# Reshaping a minibinder against a Pseudoalteromonas GGDEF protein

The starting design is a 63-residue helical minibinder that rests its second and third helices against a GGDEF domain-containing protein from an unclassified Pseudoalteromonas.

Target sequence: MKKLKLISESDHLTGALNRRAFYQKLARITKYHKKQKGTLIILDLDHFKQINDTYAHSFGDIVIKETAEQLKKQISKQDLLARWGGEEFLIFLRGYDEQEAKIIANTMQQHIAQYEFILTDEAINATVSIGVYHSNNIQLLDEGINHADEALYKAKANGRNCVVVYNE

Starting binder: MSERARVAELVALLLSGKLGKEGRIRVAEELNELQARMPLSPEEKREIFEAQIAFVERARADR

A model of the two together, with the target as the first chain:
């Protein structure tokens, strides 16, 4: 029973939530905890296609898996981490103010940038671009994800390897 | 004070447990700015990450 539920809610490579489970858990939180502070962080591995092209897809999988592991160290049980796309992660932080959430996002960005991914005889580095959306009243549905995605787009346009916070 | 010495001071402040919320935010912001422009040894990377995790843990406890 627990094994079947984990399979239905989790990304097999990373153990992070899949997109469906993230939406379900977020909806439950916003239903019962209105007016809480909430932050959505969307994170994308920079130049991930080049990693796959240079080192084969199995090395790309290692980068994704270890990125998820390092992100999990920086969140709590009350927070959510999902693999949102192939090289994208979505994080929900609960109860932080905007300045704290921005510092947490910057910590994620800097730690991944400094992290060495070990692939047999090689060490490679990767960076991430991050978009952040913060709200003092948590109604974080498609609208909030769209705002974080807009901030992520700006982070990529600013030269990647950085954090952009959505301005209302 | 040198930027390397300042980083060590900021790490120690975050690990001390003696800062209030606004102080922790200000120190963490300065630490992020400094480390973004400095070459770091493996030991310095570990110390900075420990300090950043301490920031997260204190912010979590305050929630």
């Amino acid at each position: 029973m627990k094994k079947l539920k984990l399979i239905s809610e989790s990304d097999h490579l990373t153990g992070a939530l899949n997109r469906r489970a993230f939406y379900q858990k977020l909806a439950r939180i916003t239903k019962y905890h209105k007016k809480q502070k909430g932050t959505l962080i969307i994170l994308d591995l920079d130049h991930f296609k080049q990693i796959n092209d240079t080192y084969a897809h199995s090395f790309g999988d290692i980068v994704i898996k270890e990125t998820a592991e390092q992100l999990k160290k920086q969140i709590s049980k009350q927070d959510l981490l999902a693999r949102w796309g192939g090289e994208e992660f979505l994080i929900f932080l609960r109860g932080y103010d905007e300045q704290e959430a921005k510092i947490i996002a910057n910590t994620m960005q800097q730690h991944i940038a400094q992290y060495e991914f070990i692939l047999t005889d090689e060490a490679i580095n990767a960076t991430v671009s991050i978009g952040v959306y913060h709200s003092n009243n948590i109604q974080l549905l498609d609208e909030g994800i769209n705002h974080a995605d807009e901030a992520l787009y700006k982070a990529k346009a600013n030269g990647r390897n950085c954090v952009v916070v959505y301005n209302e | 004070m040198s930027e390397r010495a300042r980083v060590a001071e900021l790490v120690a402040l975050l690990l001390s447990g003696k800062l209030g919320k606004e102080g922790r935010i200000r120190v963490a912001e300065e630490l992020n700015e400094l480390q973004a422009r400095m070459p770091l040894s493996p030991e310095e990377k570990r110390e900075i990450f420990e300090a950043q995790i301490a920031f997260v843990e204190r912010a979590r406890a305050d929630r």

The binder's helix 2 follows the target helix that carries Glu100, Ile103 and Gln110. Helix 3 lies alongside, reaching across to the target's Gln74, and the binder's tail meets the target loops around Ser76 and Tyr96. Every structure and outcome here is a computed prediction, with no experimental measurement behind it.

Each variant is compared with the working design, the best one so far. Replacements are always in the binder.

## 1. What does Lys21Glu do in helix 2?

Result: It is predicted to be strongly deleterious. The binder's Lys21 forms a salt bridge with the target's Asp97 and lies against Glu100. Glutamate puts a negative charge beside both acids, probably turning attraction into repulsion. The binder's Arg63 also loses its polar links to the target's Ser76, Asp79 and Arg94. Lysine stays.

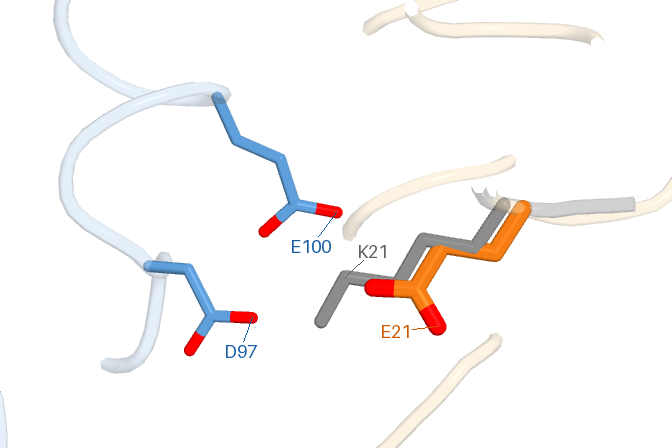
Lys21Glu beside the target's Asp97 and Glu100, with the old side chain in gray, the new one in orange and target residues in blue. Only one of the repeated predictions is pictured each time, with dashes for its possible hydrogen bonds; a bond that most other predictions lack is treated as absent in the text.

## 2. How does Glu22Asp fare next door?

Result: The model sees essentially no change. Neither acid makes lasting contact with the target, which may be why shortening this side chain matters little. The binder's Lys21 slips off the target's Glu100, and Arg63 lies less closely against Arg94, without apparent cost. The working design keeps Glu22.

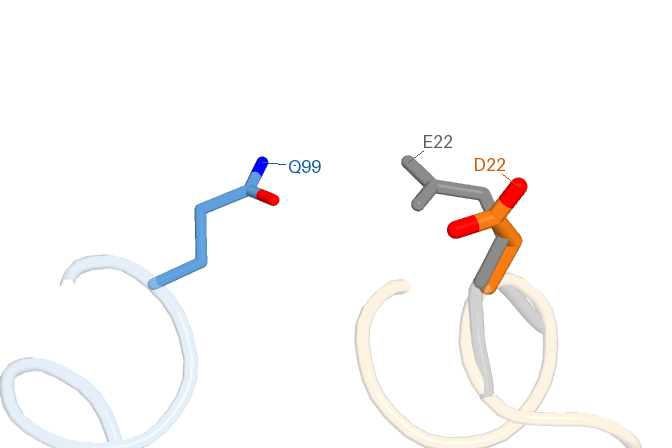
Glu22Asp with the target's Gln99.

## 3. What happens with Phe55Asp in helix 3?

Result: The variant is far less likely to bind, by the model. The binder's Phe55 covers the target's Glu100 and Ile103, and with aspartate the complex can no longer be placed reliably. Losing the large nonpolar ring could explain this, as could bringing an acid near Glu100. Phe55 is retained.

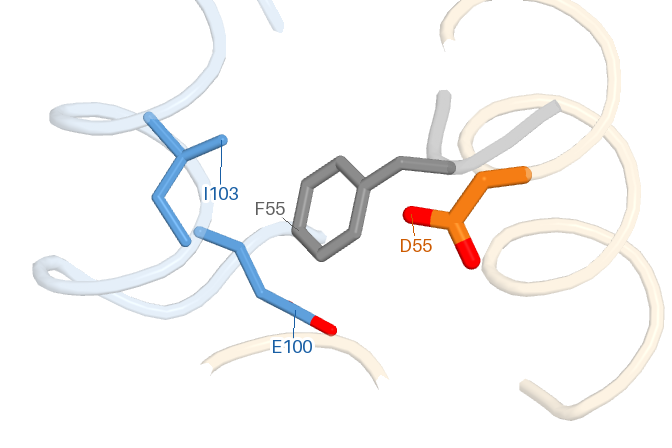
Phe55Asp with the target's Glu100 and Ile103.

## 4. Does Ala36Ser in helix 2 make a difference?

Result: It is predicted to be neutral. Alanine only grazes the target's Gln110, and serine does the same, its hydroxyl finding no hydrogen bond to the target. This looks like the edge of the interface. Alanine remains.

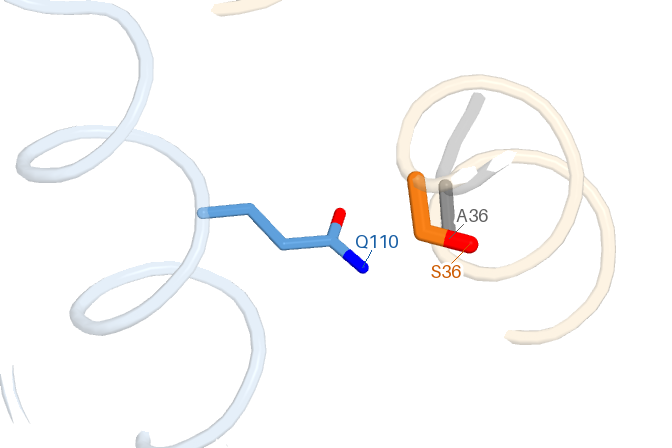
Ala36Ser near the target's Gln110.

## 5. What is the effect of Gln52Asn in helix 3?

Result: The variant and the working design are about level by the score. The shorter amide still rests against the target's Thr107, so glutamine's extra reach seems unnecessary. The binder's Asn32 loses some close contact with the target's Gln110. The replacement is not adopted.

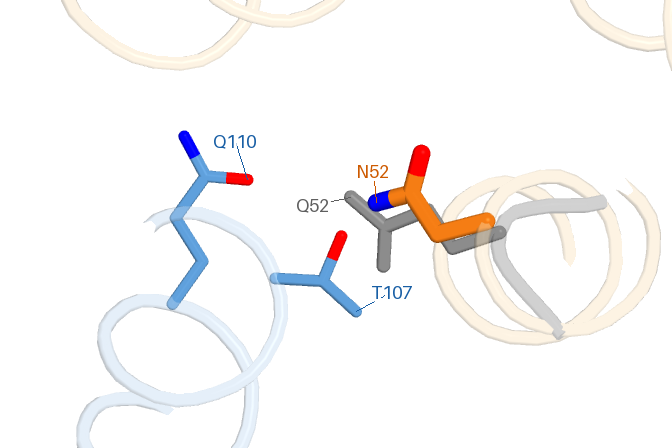
Gln52Asn with the target's Thr107 and Gln110.

## 6. How does Phe55Ala compare?

Result: It is expected to hurt badly, and the binding arrangement again becomes uncertain. Alanine is uncharged and suits helices well, so repulsion cannot be the whole story at this position. More likely, a methyl group is too small to cover the target's Ile103 and the stem of Glu100. Phenylalanine stays.

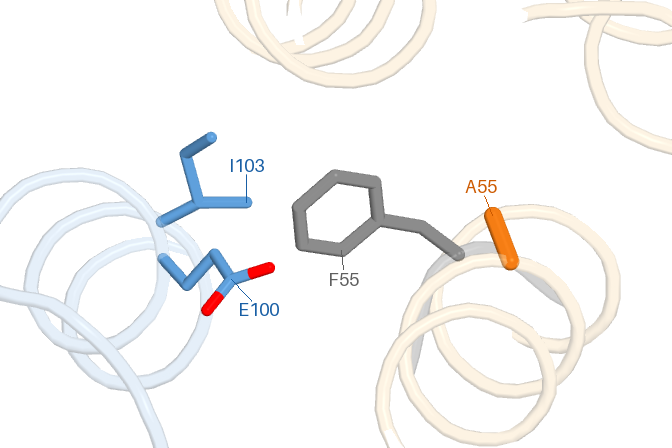
Phe55Ala with the target's Glu100 and Ile103.

## 7. What does Lys45Tyr do in helix 3?

Result: This replacement is predicted to be beneficial. Both side chains lie against the target's Gln114, where a flat ring may offer a firmer surface than flexible lysine. The contacts give no clear explanation, though: the binder's Gln35 loses its hydrogen bond to Gln114, and Arg63 eases away from the target's Arg94. Tyr45 enters the working design.

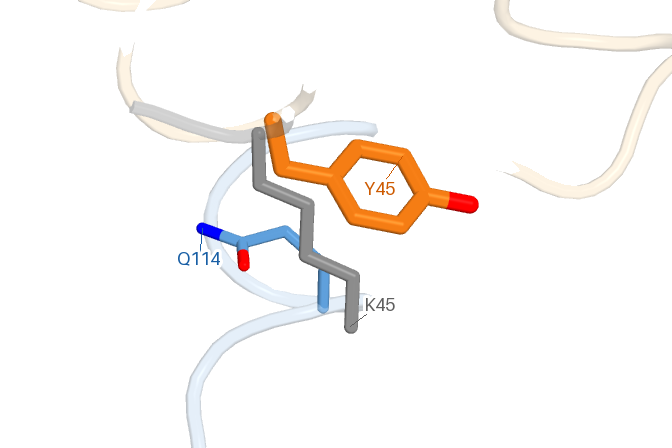
Lys45Tyr beside the target's Gln114.

## 8. What follows from Phe55Ser?

Result: The variant is far inferior by the score, with no dependable placement on the target. Small, polar serine cannot replace the ring over the target's Glu100 and Ile103. Acidic, nonpolar and neutral polar replacements all fare alike, which points to the missing nonpolar bulk. Phe55 is kept.

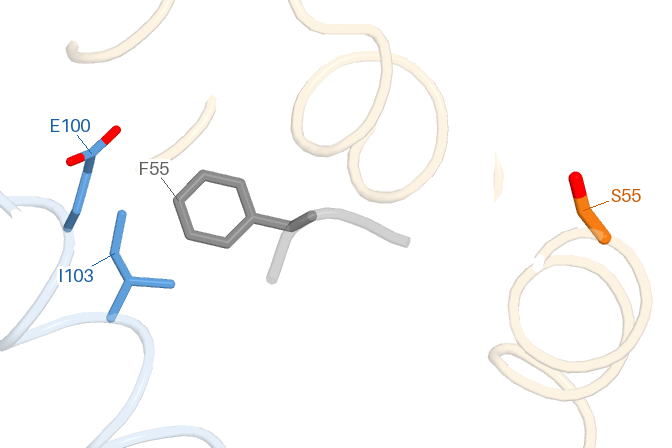
Phe55Ser, laid onto the earlier design's pose, with the target's Glu100 and Ile103.

## 9. How does Val56Ile fare in helix 3?

Result: It is expected to help. Valine only brushes the target's Gln74, Tyr96 and Ile104, whereas isoleucine, one carbon larger, settles against Ile104. It plausibly fills a small hydrophobic gap. The binder's Asn32 also gains contact with the target's Asn106. Ile56 is carried forward.

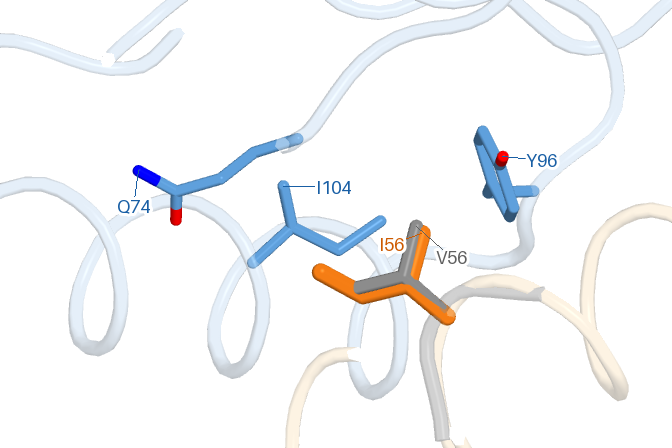
Val56Ile among the target's Gln74, Tyr96 and Ile104.

## 10. What do Lys21Pro/Tyr45Lys/Arg63Glu do together?

Result: The combination is less likely to bind, by the model. In helix 2, proline gives up the salt bridge to the target's Asp97. In helix 3, Lys45 stays against the target's Gln114 and adds a hydrogen bond to its backbone.

The tail's Arg63, which in the working design now pairs with the target's Asp97 and Glu100, becomes an acid close to Glu100, though it does hydrogen-bond to the backbone of Tyr96. Stripping positive charge from this acidic patch is a plausible cause, but the replacements cannot be judged separately. None is kept.

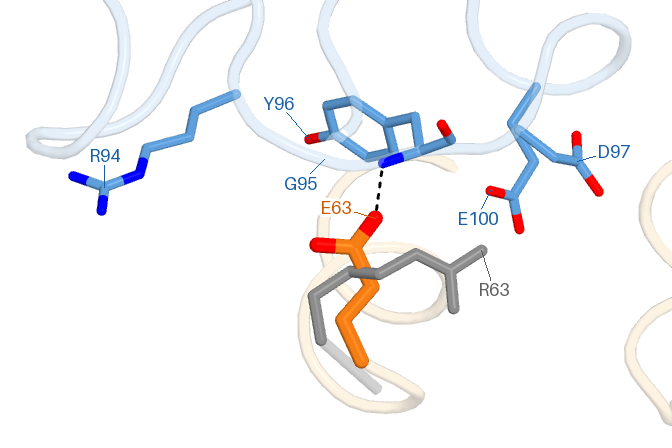
Arg63Glu with the target's Arg94, Gly95, Tyr96, Asp97 and Glu100.

## 11. How does Gln35Asn/Ile53Leu/Arg60Ala compare?

Result: The variant is superior by the score. In helix 2, Asn35 keeps glutamine's contact with the target's Gln110 and adds a hydrogen bond to it. In helix 3, Leu53 meets the target's Gln74 as isoleucine does, while Ala60 gives up arginine's contact with Ser76 and only skims Tyr96.

The binder's Asn32 gains a hydrogen bond to the target's Thr107 while lying less closely against Gln110. Better polar pairing may contribute, as may leucine's preference for helices, but no single replacement can be credited. All three join the working design.

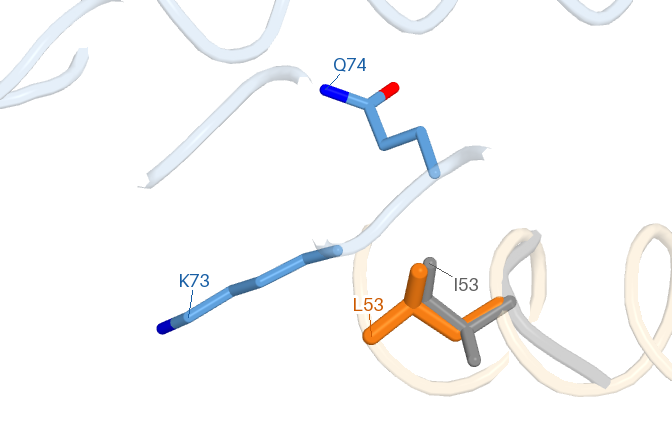
Ile53Leu with the target's Lys73 and Gln74.

## 12. What happens with Lys21Leu/Glu29Leu/Leu53Gly?

Result: Together they are expected to hurt severely. In helix 2, Leu21 loses the salt bridge to the target's Asp97, while Leu29 touches Ile103 as glutamate does. Gly53 abandons the target's Gln74 and may also loosen helix 3. The changes at 21 and 53 are the likelier causes, though neither is isolated. The working design stands.

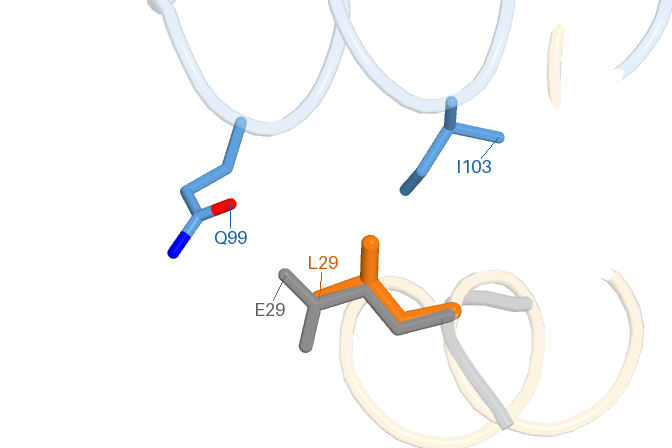
Glu29Leu with the target's Gln99 and Ile103.

## 13. Does Ala59Ser in helix 3 make a difference?

Result: It is expected neither to help nor to hurt. Both small side chains sit against the target's Tyr96, and the hydroxyl adds no hydrogen bond across the interface. Alanine is retained.

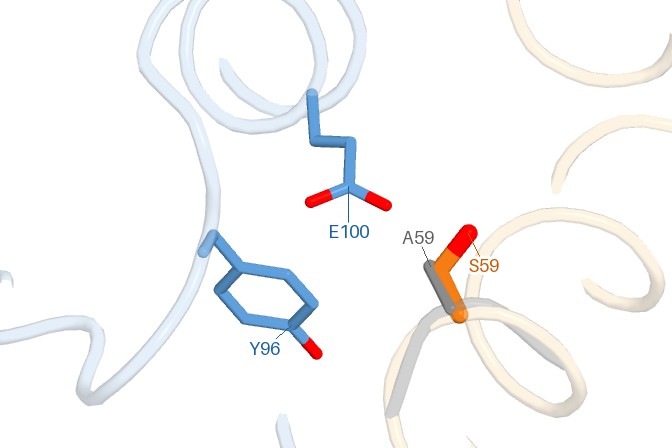
Ala59Ser with the target's Tyr96 and Glu100.

## 14. What does Tyr45Lys do on its own?

Result: The reversal is predicted to be neutral. Lysine still lies against the target's Gln114, and the binder's Asn32 trades a hydrogen bond to Gln110 for one to the backbone of Ile103. Tyrosine's earlier advantage does not show here, so it may depend on the surrounding residues. Tyr45 stays.

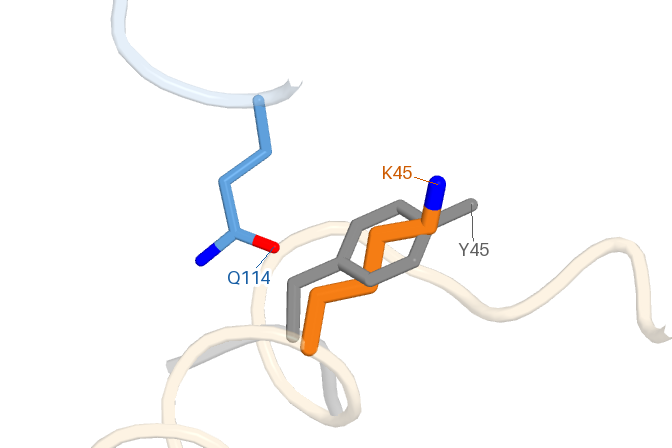
Tyr45Lys beside the target's Gln114.

## 15. What is the effect of Ala60Pro in helix 3?

Result: A strongly deleterious effect is predicted. Proline makes fuller contact with the target's Tyr96 than alanine does, so the contacts do not explain the loss. It cannot donate a backbone hydrogen bond, however, and may distort the end of the helix leading into the tail. Ala60 remains.

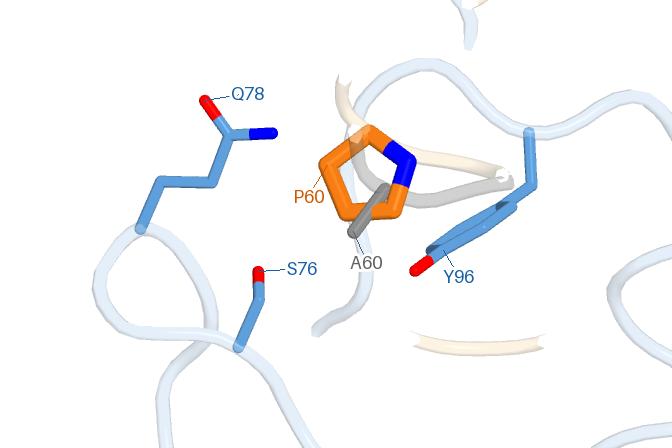
Ala60Pro with the target's Ser76, Gln78 and Tyr96.

## 16. How does Ala8Glu/Tyr45His/Ile56Thr fare?

Result: By the model, the variant is about as likely to bind as the working design. Position 8, in helix 1, stays clear of the target. His45 keeps contact with the target's Gln114 and adds a hydrogen bond, while Thr56 holds on to Ile104 but loses Gln74. Gains and losses may cancel, and none of the replacements is adopted.

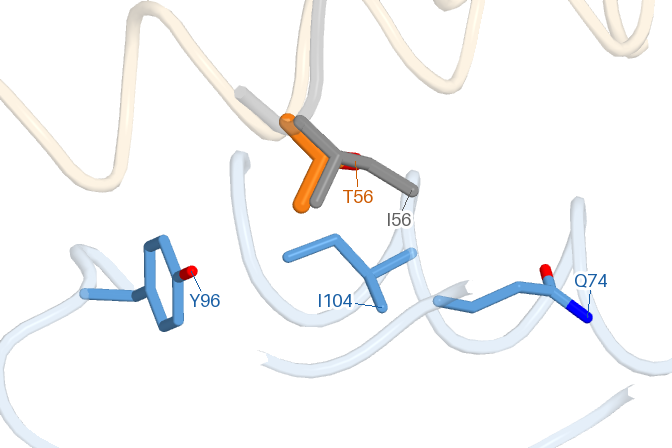
Ile56Thr among the target's Gln74, Tyr96 and Ile104.

## The final design

The best design is variant 11, which carries Gln35Asn/Lys45Tyr/Ile53Leu/Val56Ile/Arg60Ala. It is far superior to the start by the score, and its interface is modelled with confidence.

Final binder: MSERARVAELVALLLSGKLGKEGRIRVAEELNELNARMPLSPEEYREIFEAQLAFIERAAADR

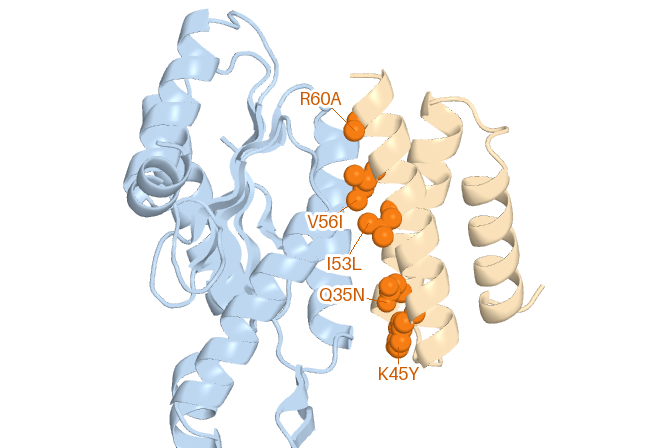
The final complex, with the target in pale blue, the binder in pale orange and side chains that differ from the start as orange spheres.

## What this target wants

The predictions favor a hydrophobic center. The binder's Phe55 covers the target's Glu100 and Ile103, and none of the smaller residues tried can stand in for it. Ile25, Ala28 and Glu29 also surround Ile103. Isoleucine is preferred to valine at 56, where it reaches the target's Ile104, while Phe49 and Leu53 lie against Gln74.

At one end, the predictions favor positive charge: Lys21 facing the target's Asp97 and, less certainly, Arg63, whose partners shift between models and include Asp79 in the final one. At the other, the amides of Asn32 and Asn35 suit the polar surface around the target's Thr107 and Gln110. Position 45 accepts several side chains against Gln114, and positions 22, 36, 52 and 59 tolerate the conservative changes tried.

The models argue against an acid at 21, a small residue at 55 and proline at 60. Glutamate at 63 and glycine at 53 also deserve caution, although each was tried only in combination.